The binding site on the ribosomal silencing factor RsfS from Pseudomonadota posed a mixed chemical problem. Aromatic and aliphatic side chains lay among acidic ones, so a binder had to cover greasy surface while accommodating charges that are costly to strip of water. The binder here was a nanobody. All structures and binding outcomes below were computed, and none came from an assay.

Target sequence: MDSKEFKQFVIDKMEDLKARDIVDIDVSEKSTVTDNMLICSGNSKRHVVSIAQNVVYETKQAGHAPLSVEGQQEGEWVLVDLGEIVVHVMQDDTRDFYQLEKLWS

Starting nanobody: QVKLEESGGGLVQAGRSLRLSCAASEHIDGIYYLGWFRQAPGKERESVAVILSNDRFISYADSVKGRFTISRDNAKKTLYLQMNSLKPEDTAVYYCAAAPRSSRDSASWGQGTQVTVSS

Residues are numbered sequentially along each chain, not by an antibody scheme. Each design was built on, and compared with, the best so far, called the working design.

## Design 1: Y32->V and F57->L

The form carrying Y32->V in CDR1 and F57->L in CDR2 was predicted to grip the target about as tightly as the start. Valine kept touching target E70 but lost the backbone hydrogen bond and traded W77 for L79. Leucine moved from target T34 and V86 to V27 and W104. Gains may have offset losses, and neither replacement was kept.

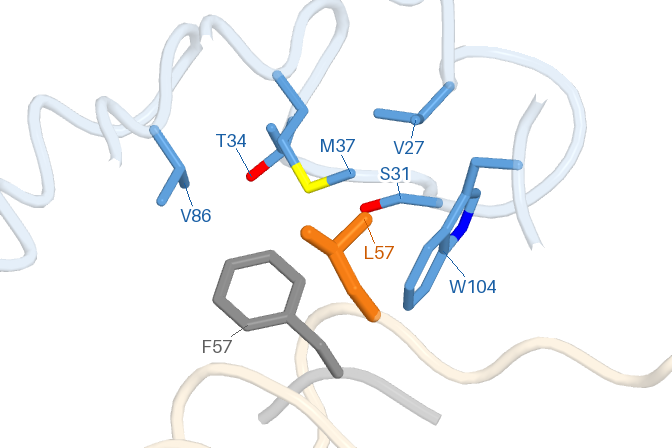
F57->L near target V27, T34, V86 and W104, with the old side chain gray, the new one orange and target residues blue. Each close-up shows one of several predicted models, with close polar atoms joined by dashes; the text follows the consensus of the predictions, so the two can differ.

## Design 2: L52->I

The L52->I mutant honestly looked like a step backward in predicted binding. This CDR2 leucine had rested against target W77, L100 and W104. Isoleucine branches closer to the backbone and may have fitted poorly, but the model could not place the complex reliably. Leucine stayed.

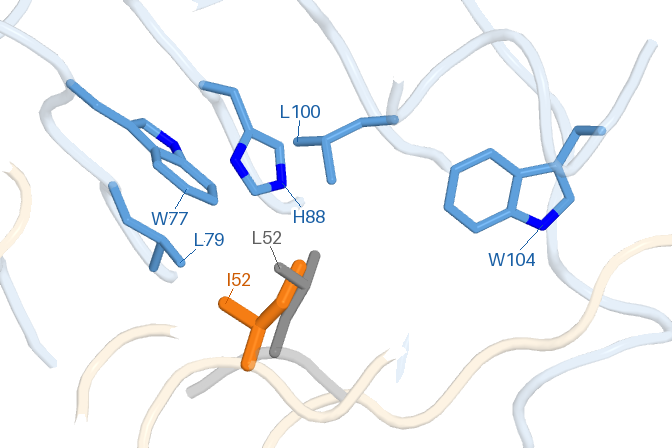
L52->I among target W77, L100 and W104.

## Design 3: Y32->F and A99->I

For predicted binding, the variant with Y32->F and A99->I was impaired. Binder Y32 had met target E70 and W77, while A99 in CDR3 had touched target Y98. No dependable structure emerged to show which replacement was responsible, and the pair was dropped.

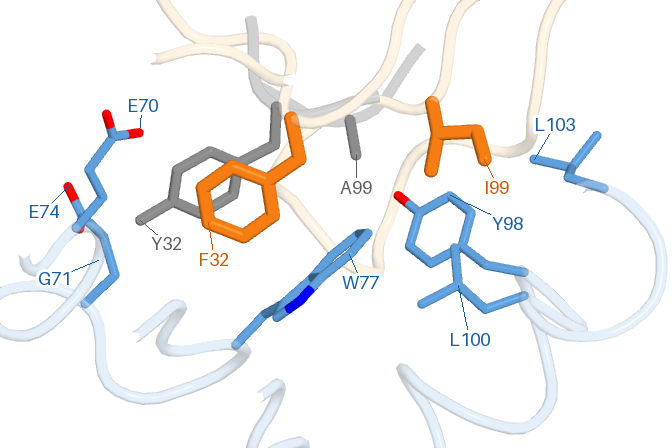
Y32->F and A99->I near target E70, W77 and Y98.

## Design 4: Y32->F and S59->N

The modeled complex suggested that Y32->F with S59->N tightened binding. Phenylalanine lost the hydrogen bond to the backbone of target E70 but added L79 to its contacts with E70 and W77, plausibly suiting that greasy patch. In CDR2, asparagine still touched target W104, without serine's hydrogen bond. Neither could be credited alone, and both entered the working design.

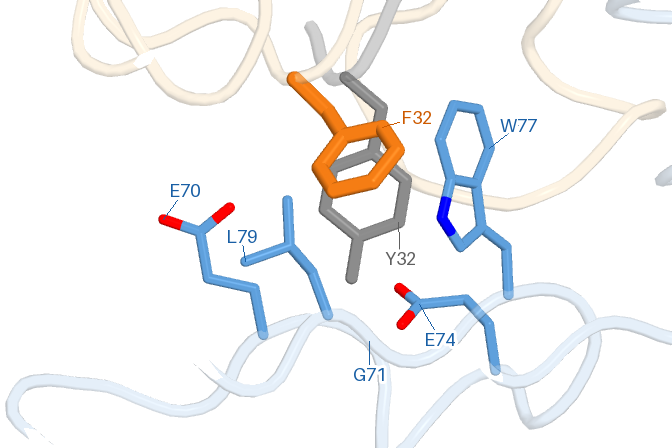
Y32->F beside target E70, W77 and L79.

## Design 5: A99->D

A99->D was a probable improvement against the target, and a large one. Alanine had only touched target Y98, whereas aspartate also hydrogen-bonded to it. A carboxylate is a good acceptor for a tyrosine hydroxyl, which likely explained the gain. Binder V50 and R101 also picked up target W104 and W77, respectively. The replacement was kept.

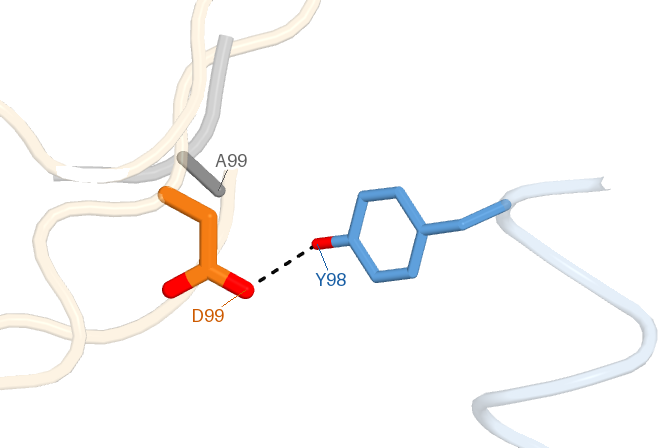
A99->D next to target Y98.

## Design 6: R104->L

With R104->L in CDR3, engagement with the target was expected to stay about the same. Arginine had no steady partner, while leucine lay against target D93, T94, F97 and Y98 and made a backbone hydrogen bond to E76. However, binder L52 and F57 lost target W104, perhaps canceling the benefit. The working design was unchanged.

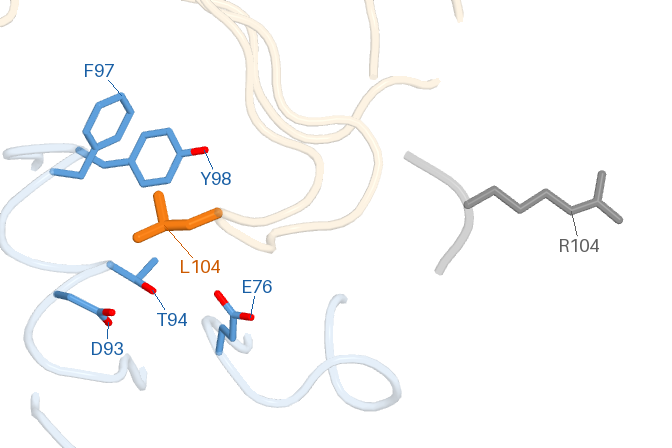
R104->L near target E76, D93, T94, F97 and Y98, with the old binder laid onto the new pose.

## Design 7: R56->K

The R56->K form was predicted to grip less tightly. Lysine preserved this CDR2 position's salt bridge with target D81 and added a hydrogen bond to S68, although binder R101 lost target W77. These contacts did not clearly explain the decline. Arginine was retained.

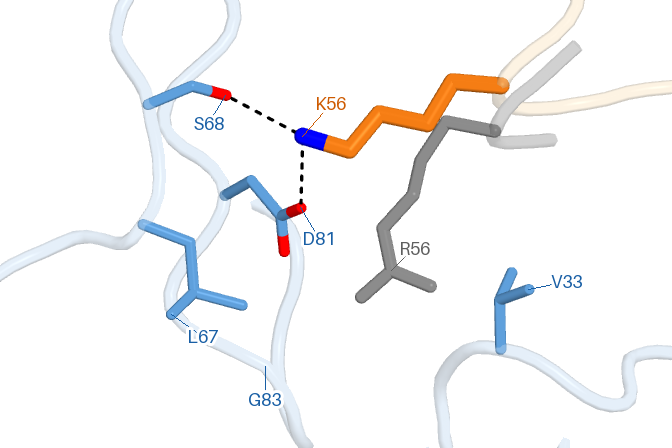
R56->K near target S68 and D81.

## Design 8: Y33->W

In the model, the Y33->W mutant looked like a long step backward. Tryptophan touched target W77 and Y98, as this CDR1 tyrosine had. Yet binder framework residue R45 lost its hydrogen bonds to target F97 and Q99, and binder E44 its salt bridge to target K102. The larger ring may have shifted the whole nanobody, and it was rejected.

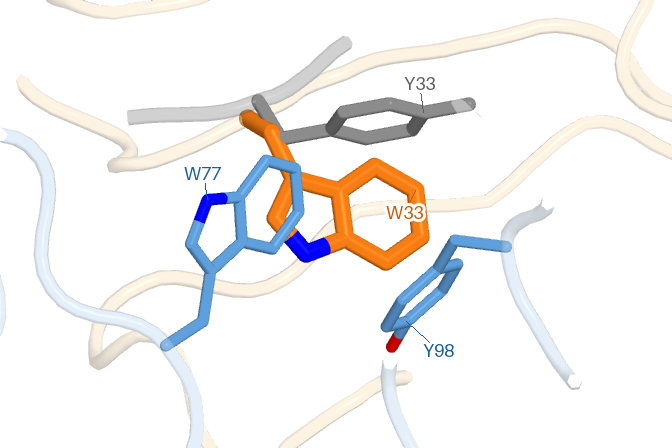
Y33->W beside target W77 and Y98.

## Design 9: F57->S and S102->D

Computed binding of the variant with F57->S and S102->D was severely impaired, and its placement was uncertain. Binder F57 had covered target V33, T34, L79, V86 and W104, a span serine could hardly match. Binder S102 in CDR3 had made a backbone hydrogen bond to target E74, which might repel an aspartate. Either could have hurt, and neither was kept.

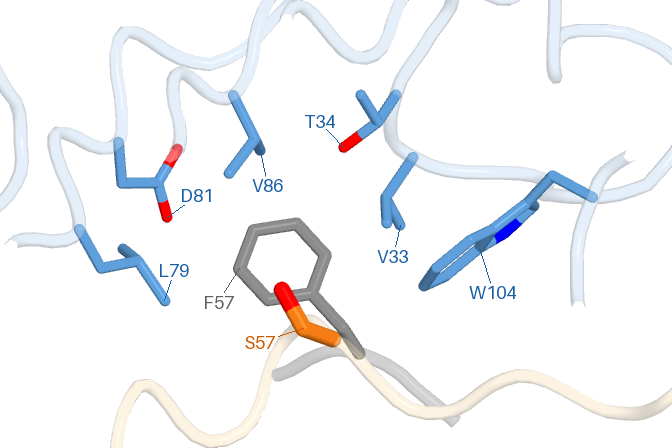
F57->S amid target V33, T34, L79, V86 and W104.

## Design 10: Y33->V

Modeling suggested that Y33->V loosened binding greatly. No trustworthy arrangement was found for the complex, but valine presumably could not stand in for a ring against target W77 and Y98. With both a larger and a smaller residue faring badly, the fit appeared exacting. Tyrosine stayed.

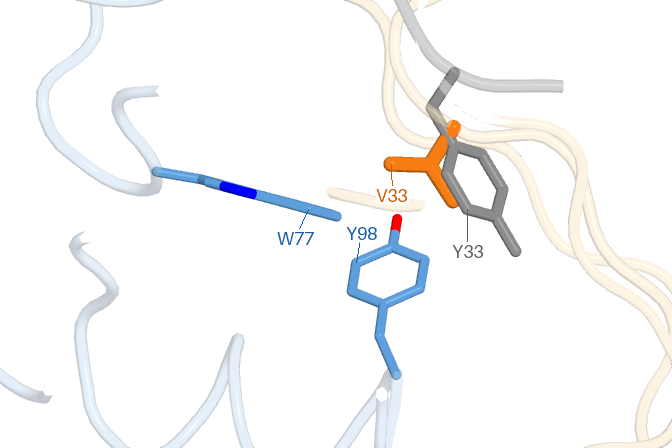
Y33->V near target W77 and Y98.

## Design 11: S102->A

S102->A came out as a probable improvement. The position exchanged its backbone hydrogen bond to target E74 for contact with W77, whose ring suits a methyl group. Meanwhile binder R101 left that ring and formed a salt bridge with target E74. The loop seemed to have sorted its nonpolar and charged partners better, and alanine joined the working design.

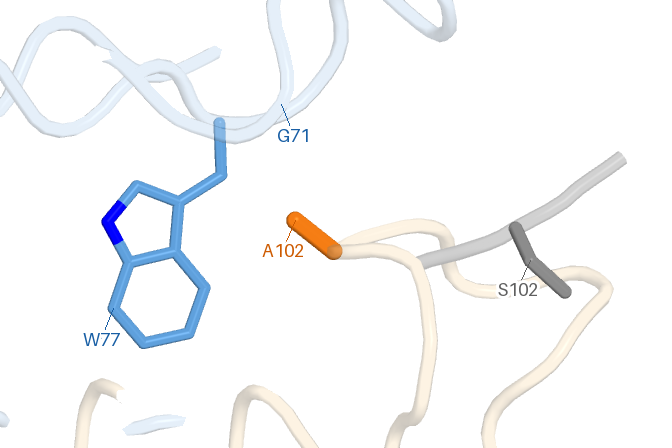
S102->A near target G71 and W77, with the old binder laid onto the new pose.

## Design 12: F57->L

When the binder took on F57->L alone, its predicted engagement was impaired. Leucine held target L79 and V86 but gave up V33, T34 and D81, despite new salt bridges elsewhere. The ring's breadth apparently mattered here, though the same replacement had been tolerated alongside Y32->V in the starting binder. Phenylalanine remained.

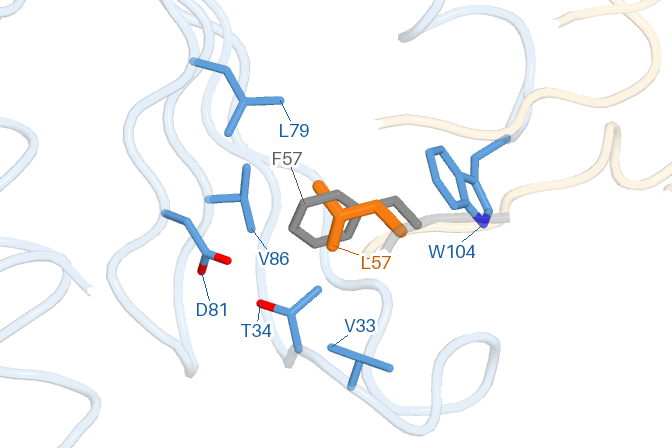
F57->L among target V33, T34, L79, D81 and V86.

## Design 13: D99->F

The D99->F form was predicted to grip far less tightly. Phenylalanine touched target F97 and Y98 but could not keep the hydrogen bond to Y98. Binder R45 also lost target F97, and binder F37 lost target Y98. Greasy bulk seemed to crowd out neighbors, consistent with the earlier design containing isoleucine here. Aspartate stayed.

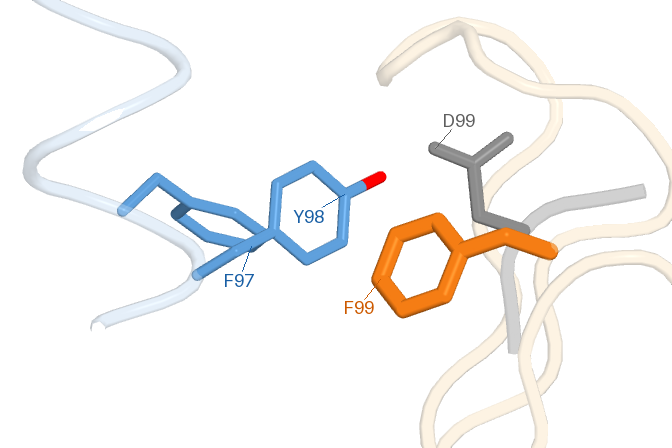
D99->F against target F97 and Y98.

## Design 14: S53->H

The S53->H mutant looked like a step backward in the predictions. Histidine kept this CDR2 serine's hydrogen bond to target E70, leaned against that residue and added a bond to S68. The contacts did not account for the loss, though the ring may have been too bulky. It was not adopted.

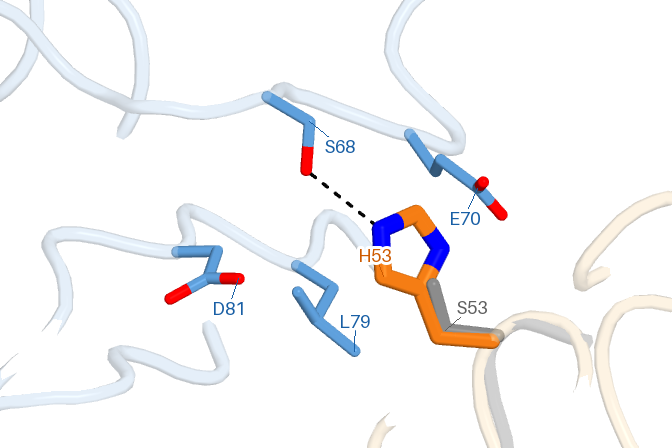
S53->H near target S68 and E70.

## Design 15: Y33->F and R101->F

The variant with Y33->F and R101->F was impaired in modeled binding. Binder F33 still met target W77 and Y98, but F101 only grazed target G71 and E74, without arginine's salt bridge. Losing that charge pair was a plausible cause, although the missing tyrosine hydroxyl could also have mattered. Both were discarded.

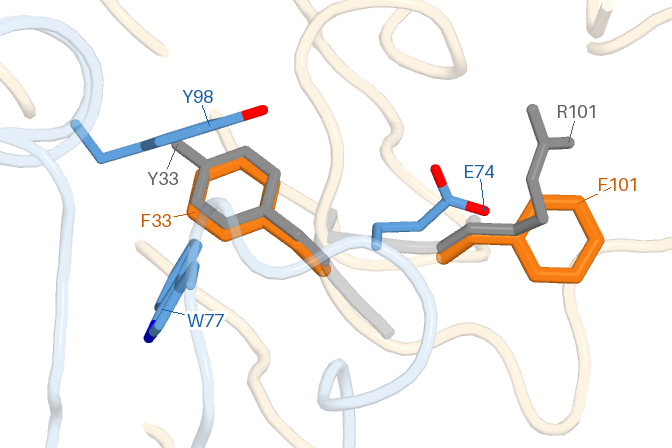
Y33->F and R101->F near target E74, W77 and Y98.

## Design 16: S53->N

The modeled complex suggested that S53->N left binding essentially unchanged. Asparagine hydrogen-bonded to target S68 instead of E70, apparently an even trade for a compact polar residue. The working design kept serine.

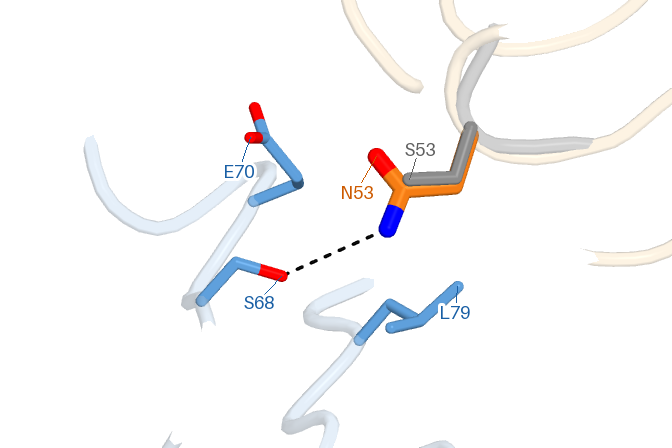
S53->N beside target S68 and E70.

## Design 17: R104->L

R104->L, now tried with binder A102 present, was a probable improvement. Arginine had touched target F97, while leucine also covered D93, T94 and Y98 and preserved the backbone hydrogen bond to E76. Binder L52 gained target L79 too. Only S102->A separated this design from Design 6, so alanine may have let the loop benefit from leucine's nonpolar contacts. Leucine was carried forward.

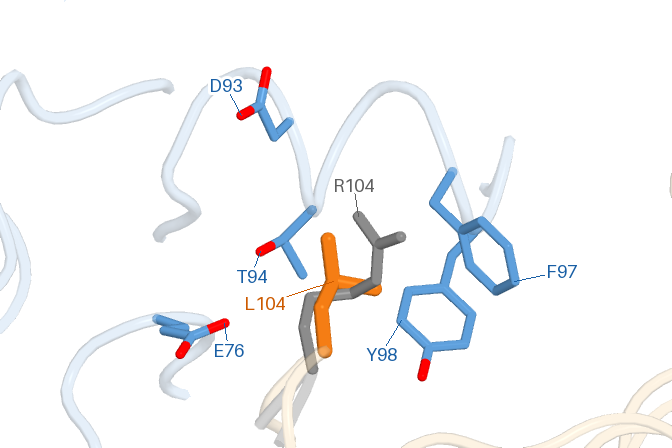
R104->L against target E76, D93, T94, F97 and Y98.

## Design 18: Y33->V and S53->K

With Y33->V and S53->K, engagement was expected to be greatly impaired. Valine still touched target W77 and Y98, and lysine traded the E70 hydrogen bond for one to S68 and a salt bridge with D81. However, binder V50, L52 and F57 each lost a nonpolar contact. Y33->V had already fared badly alone, so lysine's share was unclear. Neither was kept.

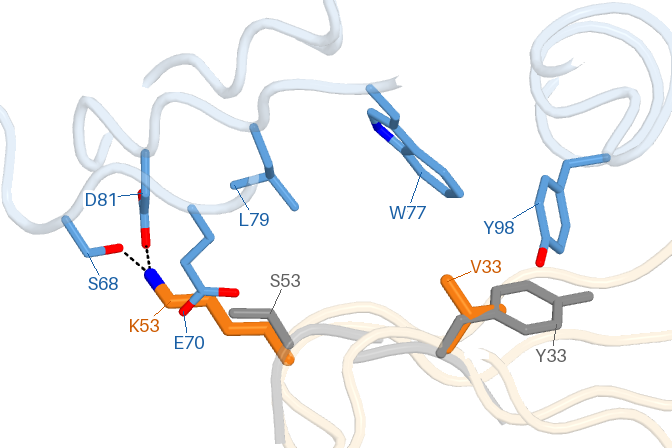
Y33->V and S53->K near target S68, E70, W77, D81 and Y98.

## What the predictions favored

The best overall was Design 17, carrying Y32->F, S59->N, A99->D, S102->A and R104->L. It had a confidently modeled interface and was predicted to bind far better than the start.

Final nanobody: QVKLEESGGGLVQAGRSLRLSCAASEHIDGIFYLGWFRQAPGKERESVAVILSNDRFINYADSVKGRFTISRDNAKKTLYLQMNSLKPEDTAVYYCAADPRASLDSASWGQGTQVTVSS

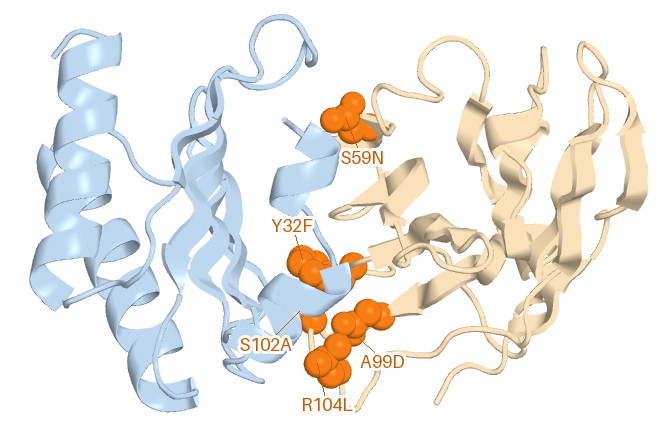
The whole final complex, with the target pale blue, the binder pale orange and side chains that differ from the start as orange spheres.

The predictions favored close-fitting cover for the target's nonpolar surface. Binder Y33 met target W77 and Y98, binder F32 and L52 met target W77 and L79, and binder F57 spanned target V33, T34, L79, V86 and W104. In CDR3, a small nonpolar residue at 102 suited target W77, and with it a leucine at 104 suited target F97 and Y98. Framework residues F37, R45 and W109, never varied, also lay against target F97.

Polar groups were favored where they had a partner: binder D99 for target Y98, arginines at binder 56 and 101 for target D81 and E74, and serine or asparagine at binder 53 for target E70 or S68. The models argued against resizing binder 33, shrinking 57, putting isoleucine at 52 or lysine at 56, and adding bulk at 53 or 99. Extra local contacts were no guarantee of tighter predicted binding, especially when neighboring residues lost their own.